The binder covered two neighbouring surfaces of peptide-methionine (R)-S-oxide reductase from Oikopleura dioica: an extended segment near the N terminus and an adjacent helical patch. The starting design was a 66-residue minibinder with four strands and two helices. None of the designs was made or assayed, so all structures and binding outcomes are computed.

Target sequence: MLAAEFKKPKMHCVEGKRKENFRKRFSEEELRKRLSVVEYAVTQLGGTDTSGSSRYLEETRNGFYHCVVCTKPLFASTAKFRHCGWPSFDRAQNDSITETVERGQHGVKLTEASCADCGAHLGHKFKDGPTESKLRYCINGSALEFKKAEA

Starting design: MKAKLEEFPNGVMVTFEAKNLKEAKEIADILLEVLKKKFTEEEYENAMLILKKQGNRYTLFLAKKQ

Computed backbone of the complex, before any changes:
């Protein structure tokens, strides 16, 4: 590993936009100890899972997807549909998601989805979904913990 | 440069201050030359790399994508 000229990975620049005085329930030190490195990067720094990497892409059991940071239930398995690359849901649990509208290049709206209780970054919402709601919550699997429903 | 380094099993994070994003990116490039030594070439080329701005505080995060 001597001074090799490695190709630099793409740098994703992110600005902190969380509600600062709202839901600060956990210290940064506690989260670093509890969360995996990818969970921390996604939920606290706004990172994005590699496409196709989520353990939940093929998850089909009945249950709920909870915020990995604060355990709030965010999505039911019945809202999940297969899209590609990331877990996708056509609706969220009531009052579980804070949405922040941003404008991307060419005036395209981009809506960030974050946990309403703790502010963890989850992913984005789009209006191109296949079901009656027309919604697609495109969510990082690293922001979620699946809990199987009791039969 | 007042840098605070923190390590994860599969990544590293450095918090530092900068006047603006341009300076922060320059500092980040310098830090990456040191931090990449903790990675193989393949790990680094495919790593998750984030620079988060919060006012004048920046967090540089570099992690293996496993």
């Amino acid at each position: 590993m001597l001074a090799a000229e490695f190709k630099k990975p793409k740098m994703h620049c992110v600005e902190g936009k969380r509600k600062e005085n709202f839901r600060k329930r956990f210290s940064e030190e506690e989260l670093r100890k509890r969360l995996s490195v990818v969970e921390y990067a996604v939920t606290q720094l706004g990172g994005t899972d590699t496409s196709g990497s989520s353990r939940y892409l093929e998850e089909t059991r009945n249950g709920f997807y909870h915020c990995v940071v604060c355990t709030k239930p965010l999505f039911a398995s019945t809202a999940k549909f297969r899209h590609c690359g990331w877990p996708s849901f056509d609706r969220a649990q009531n009052d579980s998601i804070t949405e922040t509208v941003e404008r991307g290049q060419h005036g395209v709206k981009l809506t960030e989805a974050s946990c309403a209780d703790c502010g963890a970054h989850l992913g984005h919402k789009f209006k191109d979904g296949p079901t009656e709601s027309k919604l697609r919550y495109c969510i990082n699997g690293s922001a979620l913990e699946f809990k199987k429903a009791e039969a | 440069m007042k840098a605070k380094l923190e390590e994860f099993p599969n990544g590293v994070m450095v918090t530092f201050e900068a006047k603006n994003l341009k300076e922060a990116k320059e500092i980040a490039d310098i830090l990456l030359e040191v931090l990449k030594k903790k990675f193989t070439e393949e790990e680094y080329e495919n790593a998750m790399l984030i620079l988060k701005k919060q006012g004048n505080r920046y967090t540089l995060f570099l992690a293996k994508k496993q």

In the starting model, binder strand 3 formed backbone hydrogen bonds with target His12, Val14 and Gly16. The binder's helices met target Phe6 to Pro9, and its sheet covered target Arg32, Val37, Tyr40, Ala41 and Leu45. Each variant was built on, and compared with, the best design so far; replacements always refer to the binder.

Following p.Glu6Asp/p.Leu32Gln/p.Leu51Ile, the binder was predicted to bind more weakly, and no reliable complex emerged. Binder Glu6 had formed a salt bridge with target Arg32, Leu32 had rested against target Lys8, and Leu51 against target Met11 and Cys13. A shorter acid, added polarity or altered branching could each have disturbed these contacts.

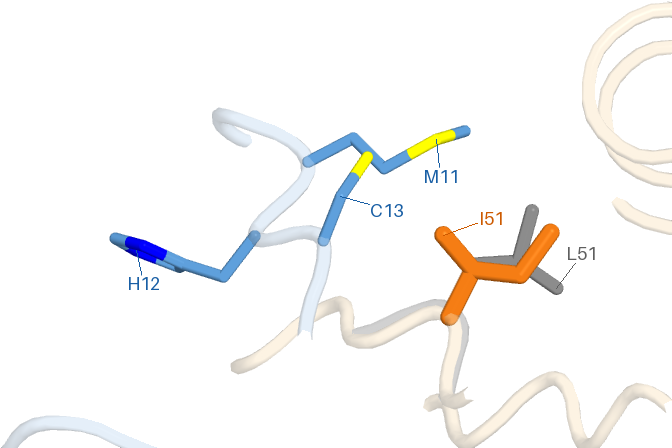
Replacement p.Leu51Ile beside target Met11, His12 and Cys13, with the old side chain gray, the new one orange and target residues blue. These views use one predicted model apiece and draw its polar contacts as dashes; the discussion ignores those that don't recur across predictions.

Binding was modelled for p.Phe8Met, which hurt it and left the binder's position uncertain. The strand 1 ring had lain against target Arg32, Val37 and Tyr40, and a flexible methionine probably filled this space less well.

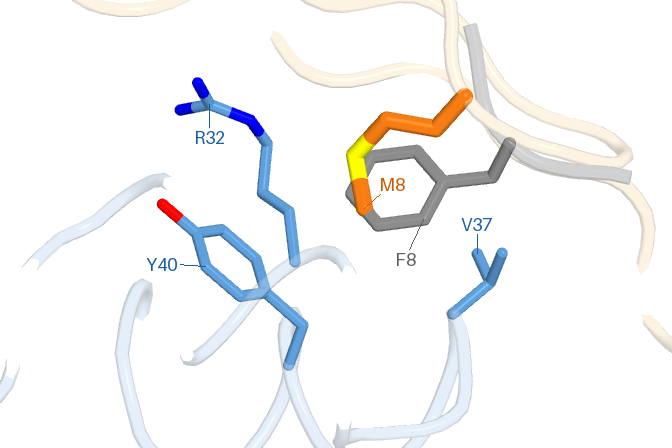
Replacement p.Phe8Met beside target Arg32, Val37 and Tyr40.

Applied to the starting design, p.Ala28Gly/p.Tyr44Glu/p.Lys52Arg disfavored predicted binding, with no dependable pose. Binder Tyr44, in helix 2, had spanned target Phe6 to Pro9, Lys52 had hydrogen-bonded to the backbone of target Gln44, and Ala28 had grazed target Met11. Losing the broad aromatic surface was a plausible cause, although it was not tested alone.

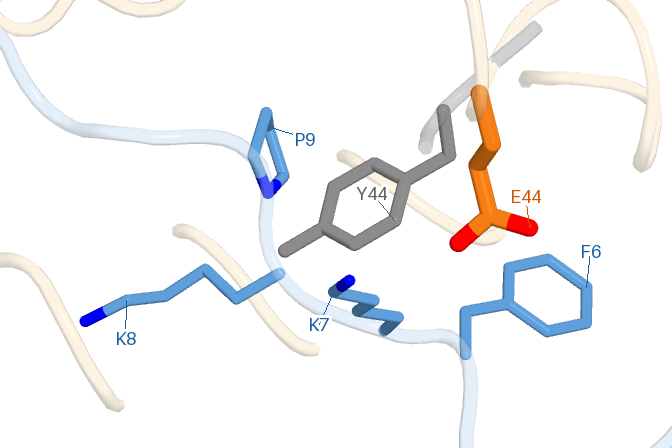
Replacement p.Tyr44Glu, overlaid on the earlier pose, beside target Phe6, Lys7, Lys8 and Pro9.

With p.Asp29Ser, predicted binding went down, and the complex could not be modelled reliably. The helix 1 aspartate had formed a salt bridge with target Lys8. Serine is uncharged, which suggested that this pairing helped to anchor the target segment.

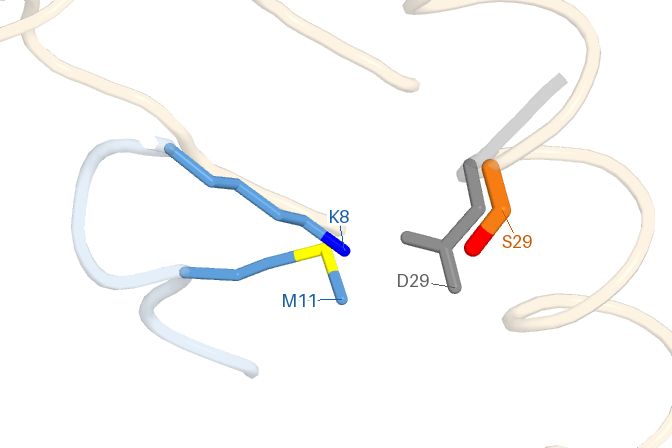
Replacement p.Asp29Ser beside target Lys8 and Met11.

After p.Leu32Phe/p.Lys36Ser/p.Leu49Phe, computed binding was weaker, again without a trustworthy pose. Binder Leu32 had contacted target Lys8, Lys36 target Phe6, and Leu49 target Pro9 to Met11. Two side chains grew and one shrank along the same segment, and their effects could not be separated.

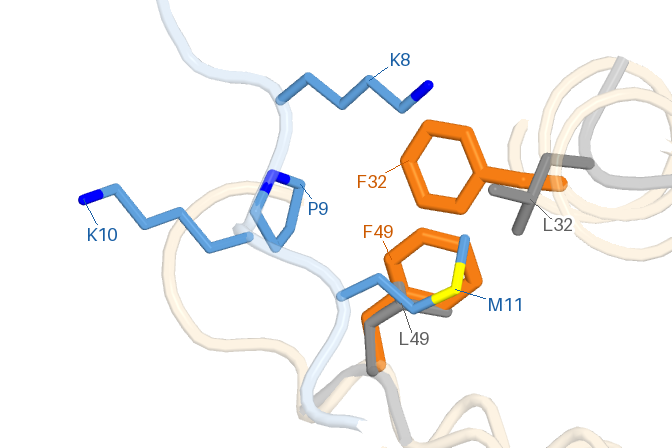
Replacements p.Leu49Phe and p.Leu32Phe beside target Lys8, Pro9, Lys10 and Met11.

Evaluation of p.Lys37Met/p.Glu41Met/p.Tyr44Lys showed a predicted loss of binding and an unresolved binding mode. Binder Lys37 had made no steady contact, whereas Glu41 and Tyr44 had both touched target Phe6. Lysine at binder position 44 removed a ring and may have been repelled by target Lys7 and Lys8.

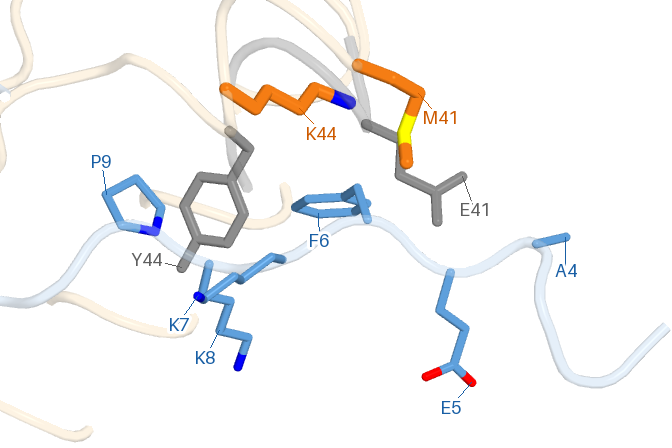
Replacements p.Tyr44Lys and p.Glu41Met beside target Phe6, Lys7, Lys8 and Pro9.

The replacement p.Lys52Tyr was roughly neutral for predicted binding and was not kept. This strand 3 position retained target Leu45 and gained contact with target Val14 and Gly16, but gave up its hydrogen bond to target Gln44. Binder Met13 also left target Tyr40, so gains and losses may have cancelled.

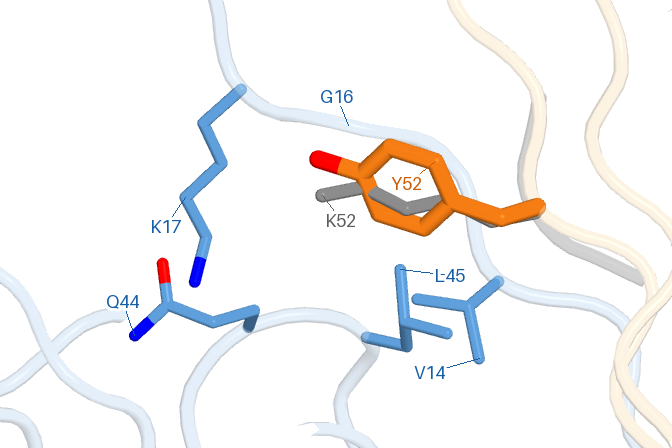
Replacement p.Lys52Tyr beside target Val14, Gly16, Gln44 and Leu45.

With p.Gly11Ala/p.Lys52Tyr/p.Thr59Ile, predicted binding went up, and this variant became the best design so far. Binder Ala11, in strand 2, packed against target Val37, which glycine had only brushed, and Ile59 offered target Leu45 a more hydrophobic partner than threonine. Binder Tyr52 made the same contacts as when tested alone, while Phe8 lost target Tyr40. Since tyrosine alone had been neutral, the gain probably required one or both of the other replacements.

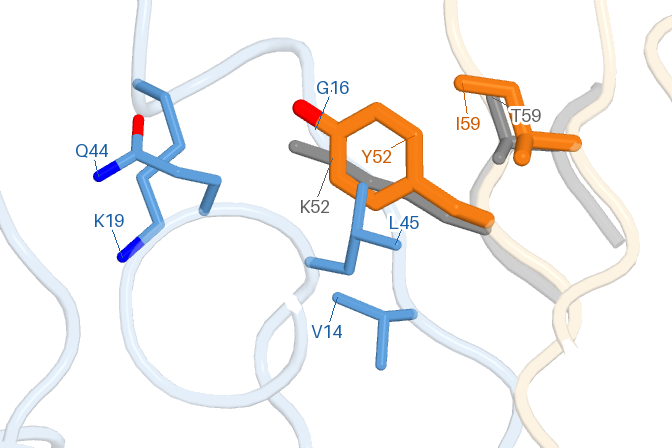
Replacements p.Lys52Tyr and p.Thr59Ile beside target Val14, Gly16, Gln44 and Leu45.

Following p.Met48Lys/p.Arg57Pro/p.Ile59Val, the binder was expected to bind much more weakly and could not be placed with confidence. Proline removed the salt bridge from binder Arg57 to target Glu28 and may have distorted strand 4. Valine offered less surface to target Leu45, and lysine put a charge where methionine had skimmed target Ala41 and Thr48.

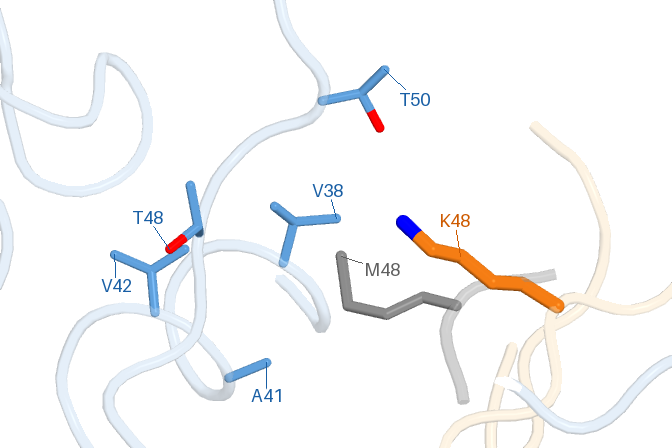
Replacement p.Met48Lys beside target Val38, Ala41, Val42 and Thr48.

Modelling of p.Leu51Ile/p.Phe61Arg/p.Lys65Gly indicated substantial harm to binding, with no settled pose. Binder Phe61 had covered target Val37, Ala41 and Leu45, a nonpolar patch presumably ill suited to arginine. Binder Lys65 had scarcely reached target Thr50. Isoleucine at binder position 51 had now appeared in two weaker variants, though never alone.

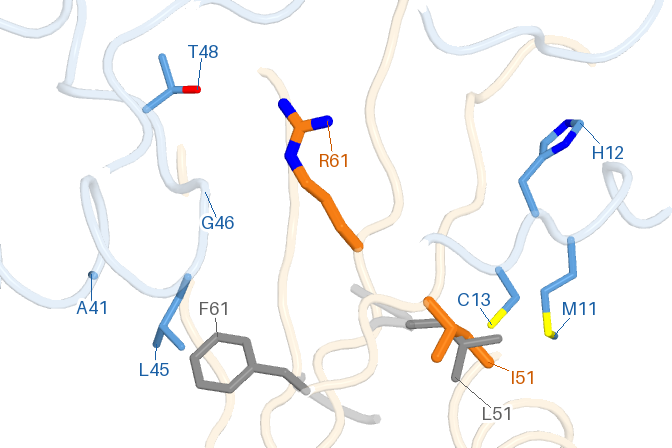
Replacements p.Leu51Ile and p.Phe61Arg beside target Met11, Cys13, Ala41 and Leu45.

Applied to the best design so far, p.Lys53Arg favored predicted binding and was carried forward. Arginine kept the strand 3 backbone hydrogen bonds to target Val14 and Gly16 and added a salt bridge with target Glu15, which lysine had merely packed against. The reach of the guanidinium group probably explained the gain.

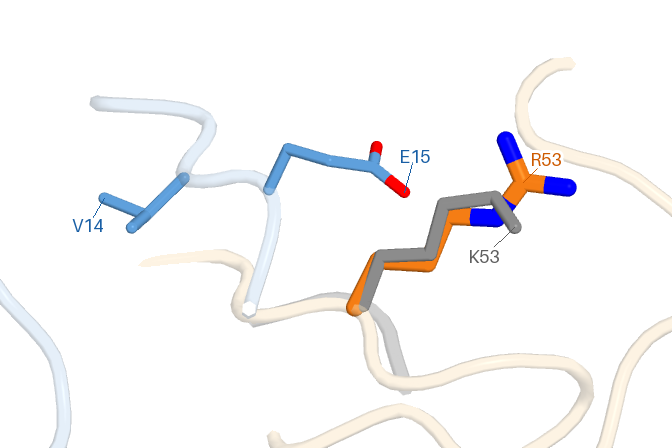
Replacement p.Lys53Arg beside target Val14 and Glu15.

With p.Glu45Asp/p.Ala47Trp/p.Arg53Met, computed binding fell sharply. Binder Met53 kept the backbone hydrogen bonds and packed against target Cys13 to Glu15, but the salt bridge disappeared, which probably contributed. The shorter Asp45 lost target Lys7, and the loop residue Trp47 found no steady partner. Elsewhere, binder Ile59 left target Leu45 and Met13 gained target Arg32.

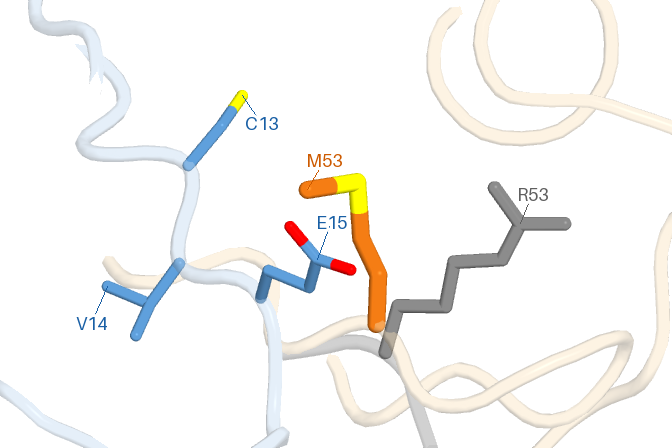
Replacement p.Arg53Met beside target Cys13, Val14 and Glu15.

After p.Phe39Ile/p.Tyr44Lys/p.Tyr52Lys, predicted binding was far weaker and the pose unreliable. The variant removed three binder rings: Phe39 at the fringe of target Phe6, Tyr44 along target Phe6 to Pro9, and Tyr52 against target Val14, Gly16 and Leu45. The starting design had accommodated Lys52, so position 44 was a plausible suspect.

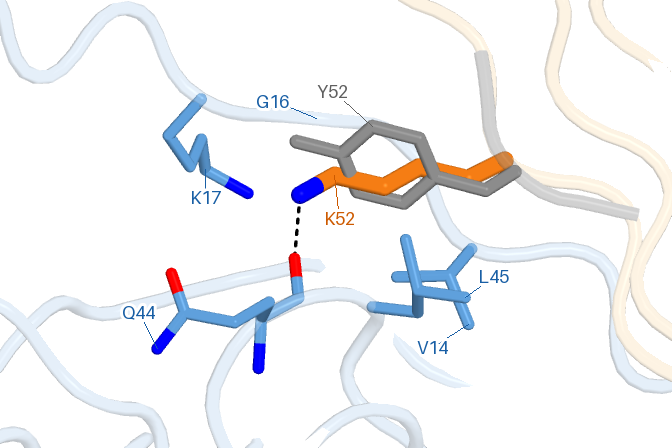
Replacement p.Tyr52Lys beside target Val14, Gly16, Gln44 and Leu45.

Binding was computed for p.Tyr52Leu, which hurt it severely and yielded no credible complex. Hydrophobicity alone was evidently insufficient here. Leucine may have lacked both the reach of tyrosine toward target Val14 and Gly16 and the hydrogen bond that lysine had offered target Gln44.

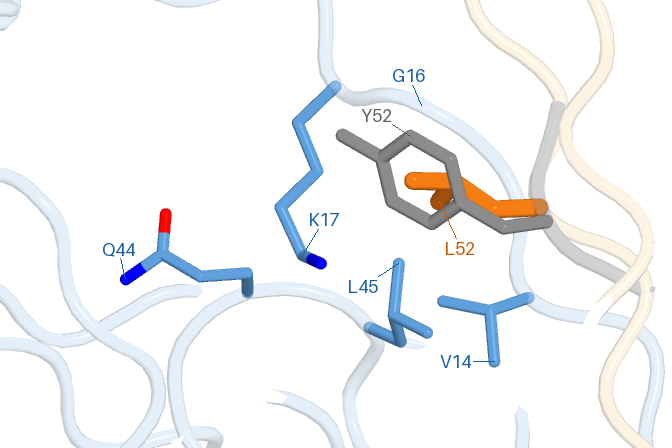
Replacement p.Tyr52Leu beside target Val14, Gly16, Gln44 and Leu45.

The combination p.Glu41Gln/p.Tyr44Phe/p.Leu49Phe favored modelled binding and became the best design so far. Binder Gln41 stayed on target Phe6, Phe44 kept target Phe6, Lys7 and Pro9 but lost Lys8, and Phe49 retained the contacts of leucine. Binder Lys25 gained target Met11, Met13 regained target Tyr40, and Glu45 hydrogen-bonded to the backbone of target Lys7. The segment may have seated better, but no replacement could be credited individually. Phenylalanine at binder position 49, earlier part of a weaker variant, was acceptable in this setting.

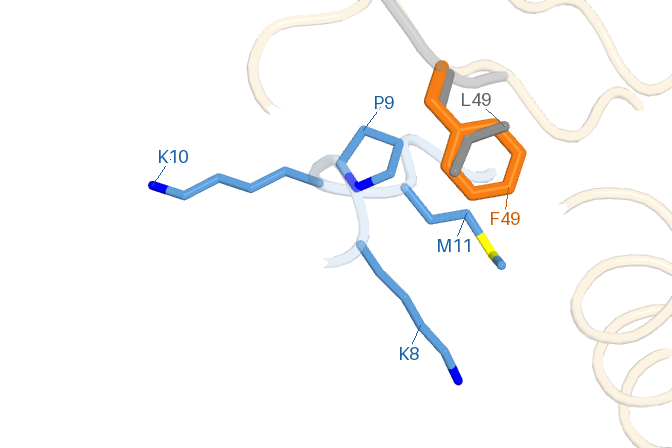
Replacement p.Leu49Phe beside target Lys8, Pro9, Lys10 and Met11.

With p.Glu6Tyr/p.Lys36Phe/p.Phe49Val, expected binding went down steeply. Binder Tyr6 touched target Arg32 without the salt bridge, Phe36 lost target Phe6, and the smaller Val49 lost target Lys10. Binder Glu45 also lost its hydrogen bond, and Ile50 its contact with target Gly47. New interactions of binder Glu33 with target Lys8 and Ala28 with target Met11 apparently did not compensate.

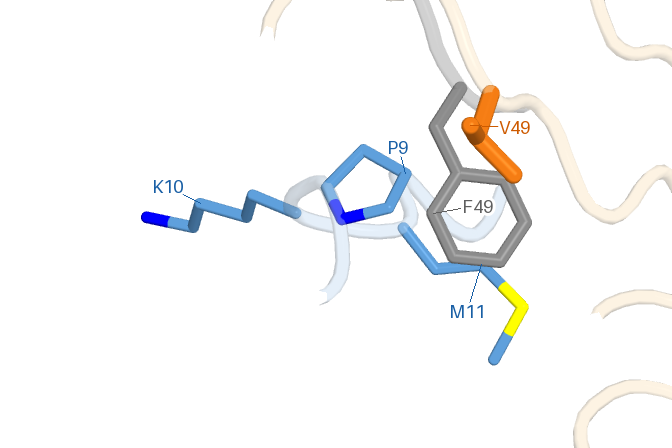
Replacement p.Phe49Val beside target Pro9, Lys10 and Met11.

Following p.Ala11Ile/p.Phe44Gln/p.Arg53Asn, the binder was predicted to bind much more weakly, with no well-defined placement. Glutamine removed the ring beside target Phe6 and Pro9, asparagine could not form the salt bridge with target Glu15, and isoleucine may have crowded target Val37. Any of these could have contributed.

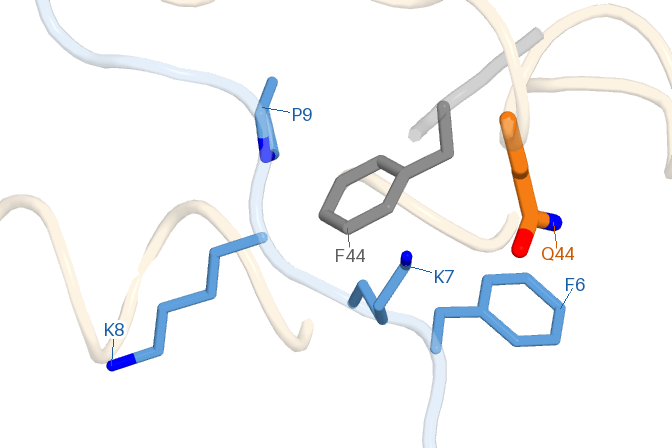
Replacement p.Phe44Gln, overlaid on the earlier pose, beside target Phe6, Lys7, Lys8 and Pro9.

Evaluation of p.Ala47Gly showed that it helped predicted binding, and it was retained. Alanine had only grazed target Pro9, and glycine made no steady contact, so local contacts did not explain the gain. Binder Leu21 and Arg53 gained target Cys13 and Ala28 gained target Met11, while Glu45 lost target Lys7 and Phe49 lost target Lys10. A more flexible loop may have let the interface resettle.

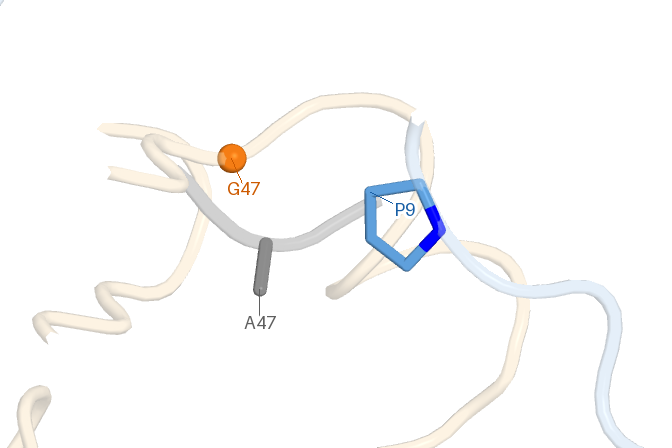
Replacement p.Ala47Gly beside target Pro9.

This variant was the best overall, with a confidently modelled interface and far stronger predicted binding than the starting design. It carried p.Gly11Ala/p.Glu41Gln/p.Tyr44Phe/p.Ala47Gly/p.Leu49Phe/p.Lys52Tyr/p.Lys53Arg/p.Thr59Ile.

Final design: MKAKLEEFPNAVMVTFEAKNLKEAKEIADILLEVLKKKFTQEEFENGMFILYRQGNRYILFLAKKQ

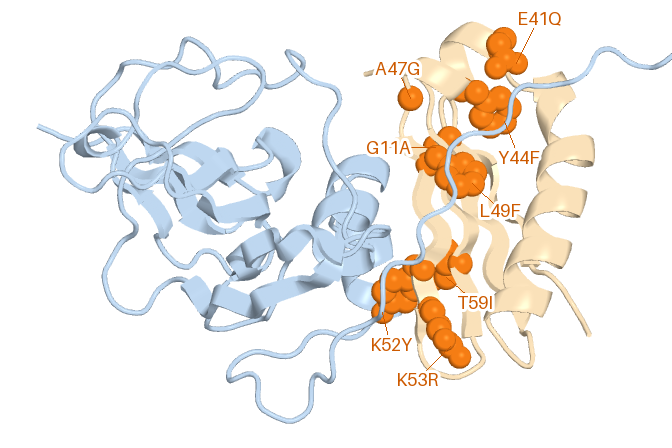
The final complex, with the target pale blue, the binder pale orange and side chains that differ from the start as orange spheres.

The predictions favored a binder whose strand 3 paired with the backbone of target Val14 and Gly16, flanked by nonpolar packing and complementary charges. Single replacements supported binder Phe8 against target Val37, Asp29 opposite target Lys8, Arg53 opposite target Glu15, glycine at loop position 47, and tyrosine over leucine at position 52. Combined variants suggested, less firmly, an aromatic ring at binder position 44 for target Phe6 and Pro9, and large hydrophobic residues at 49 and 51 for target Pro9, Met11 and Cys13. They also supported binder Ile59 and Phe61 over the target's Val37, Ala41 and Leu45 patch, a small residue at 11, and Glu6 and Arg57 opposite target Arg32 and Glu28. The changes to avoid, according to these models, were removing those salt bridges, placing charged or polar side chains at binder positions 44 or 61, and introducing proline into strand 4.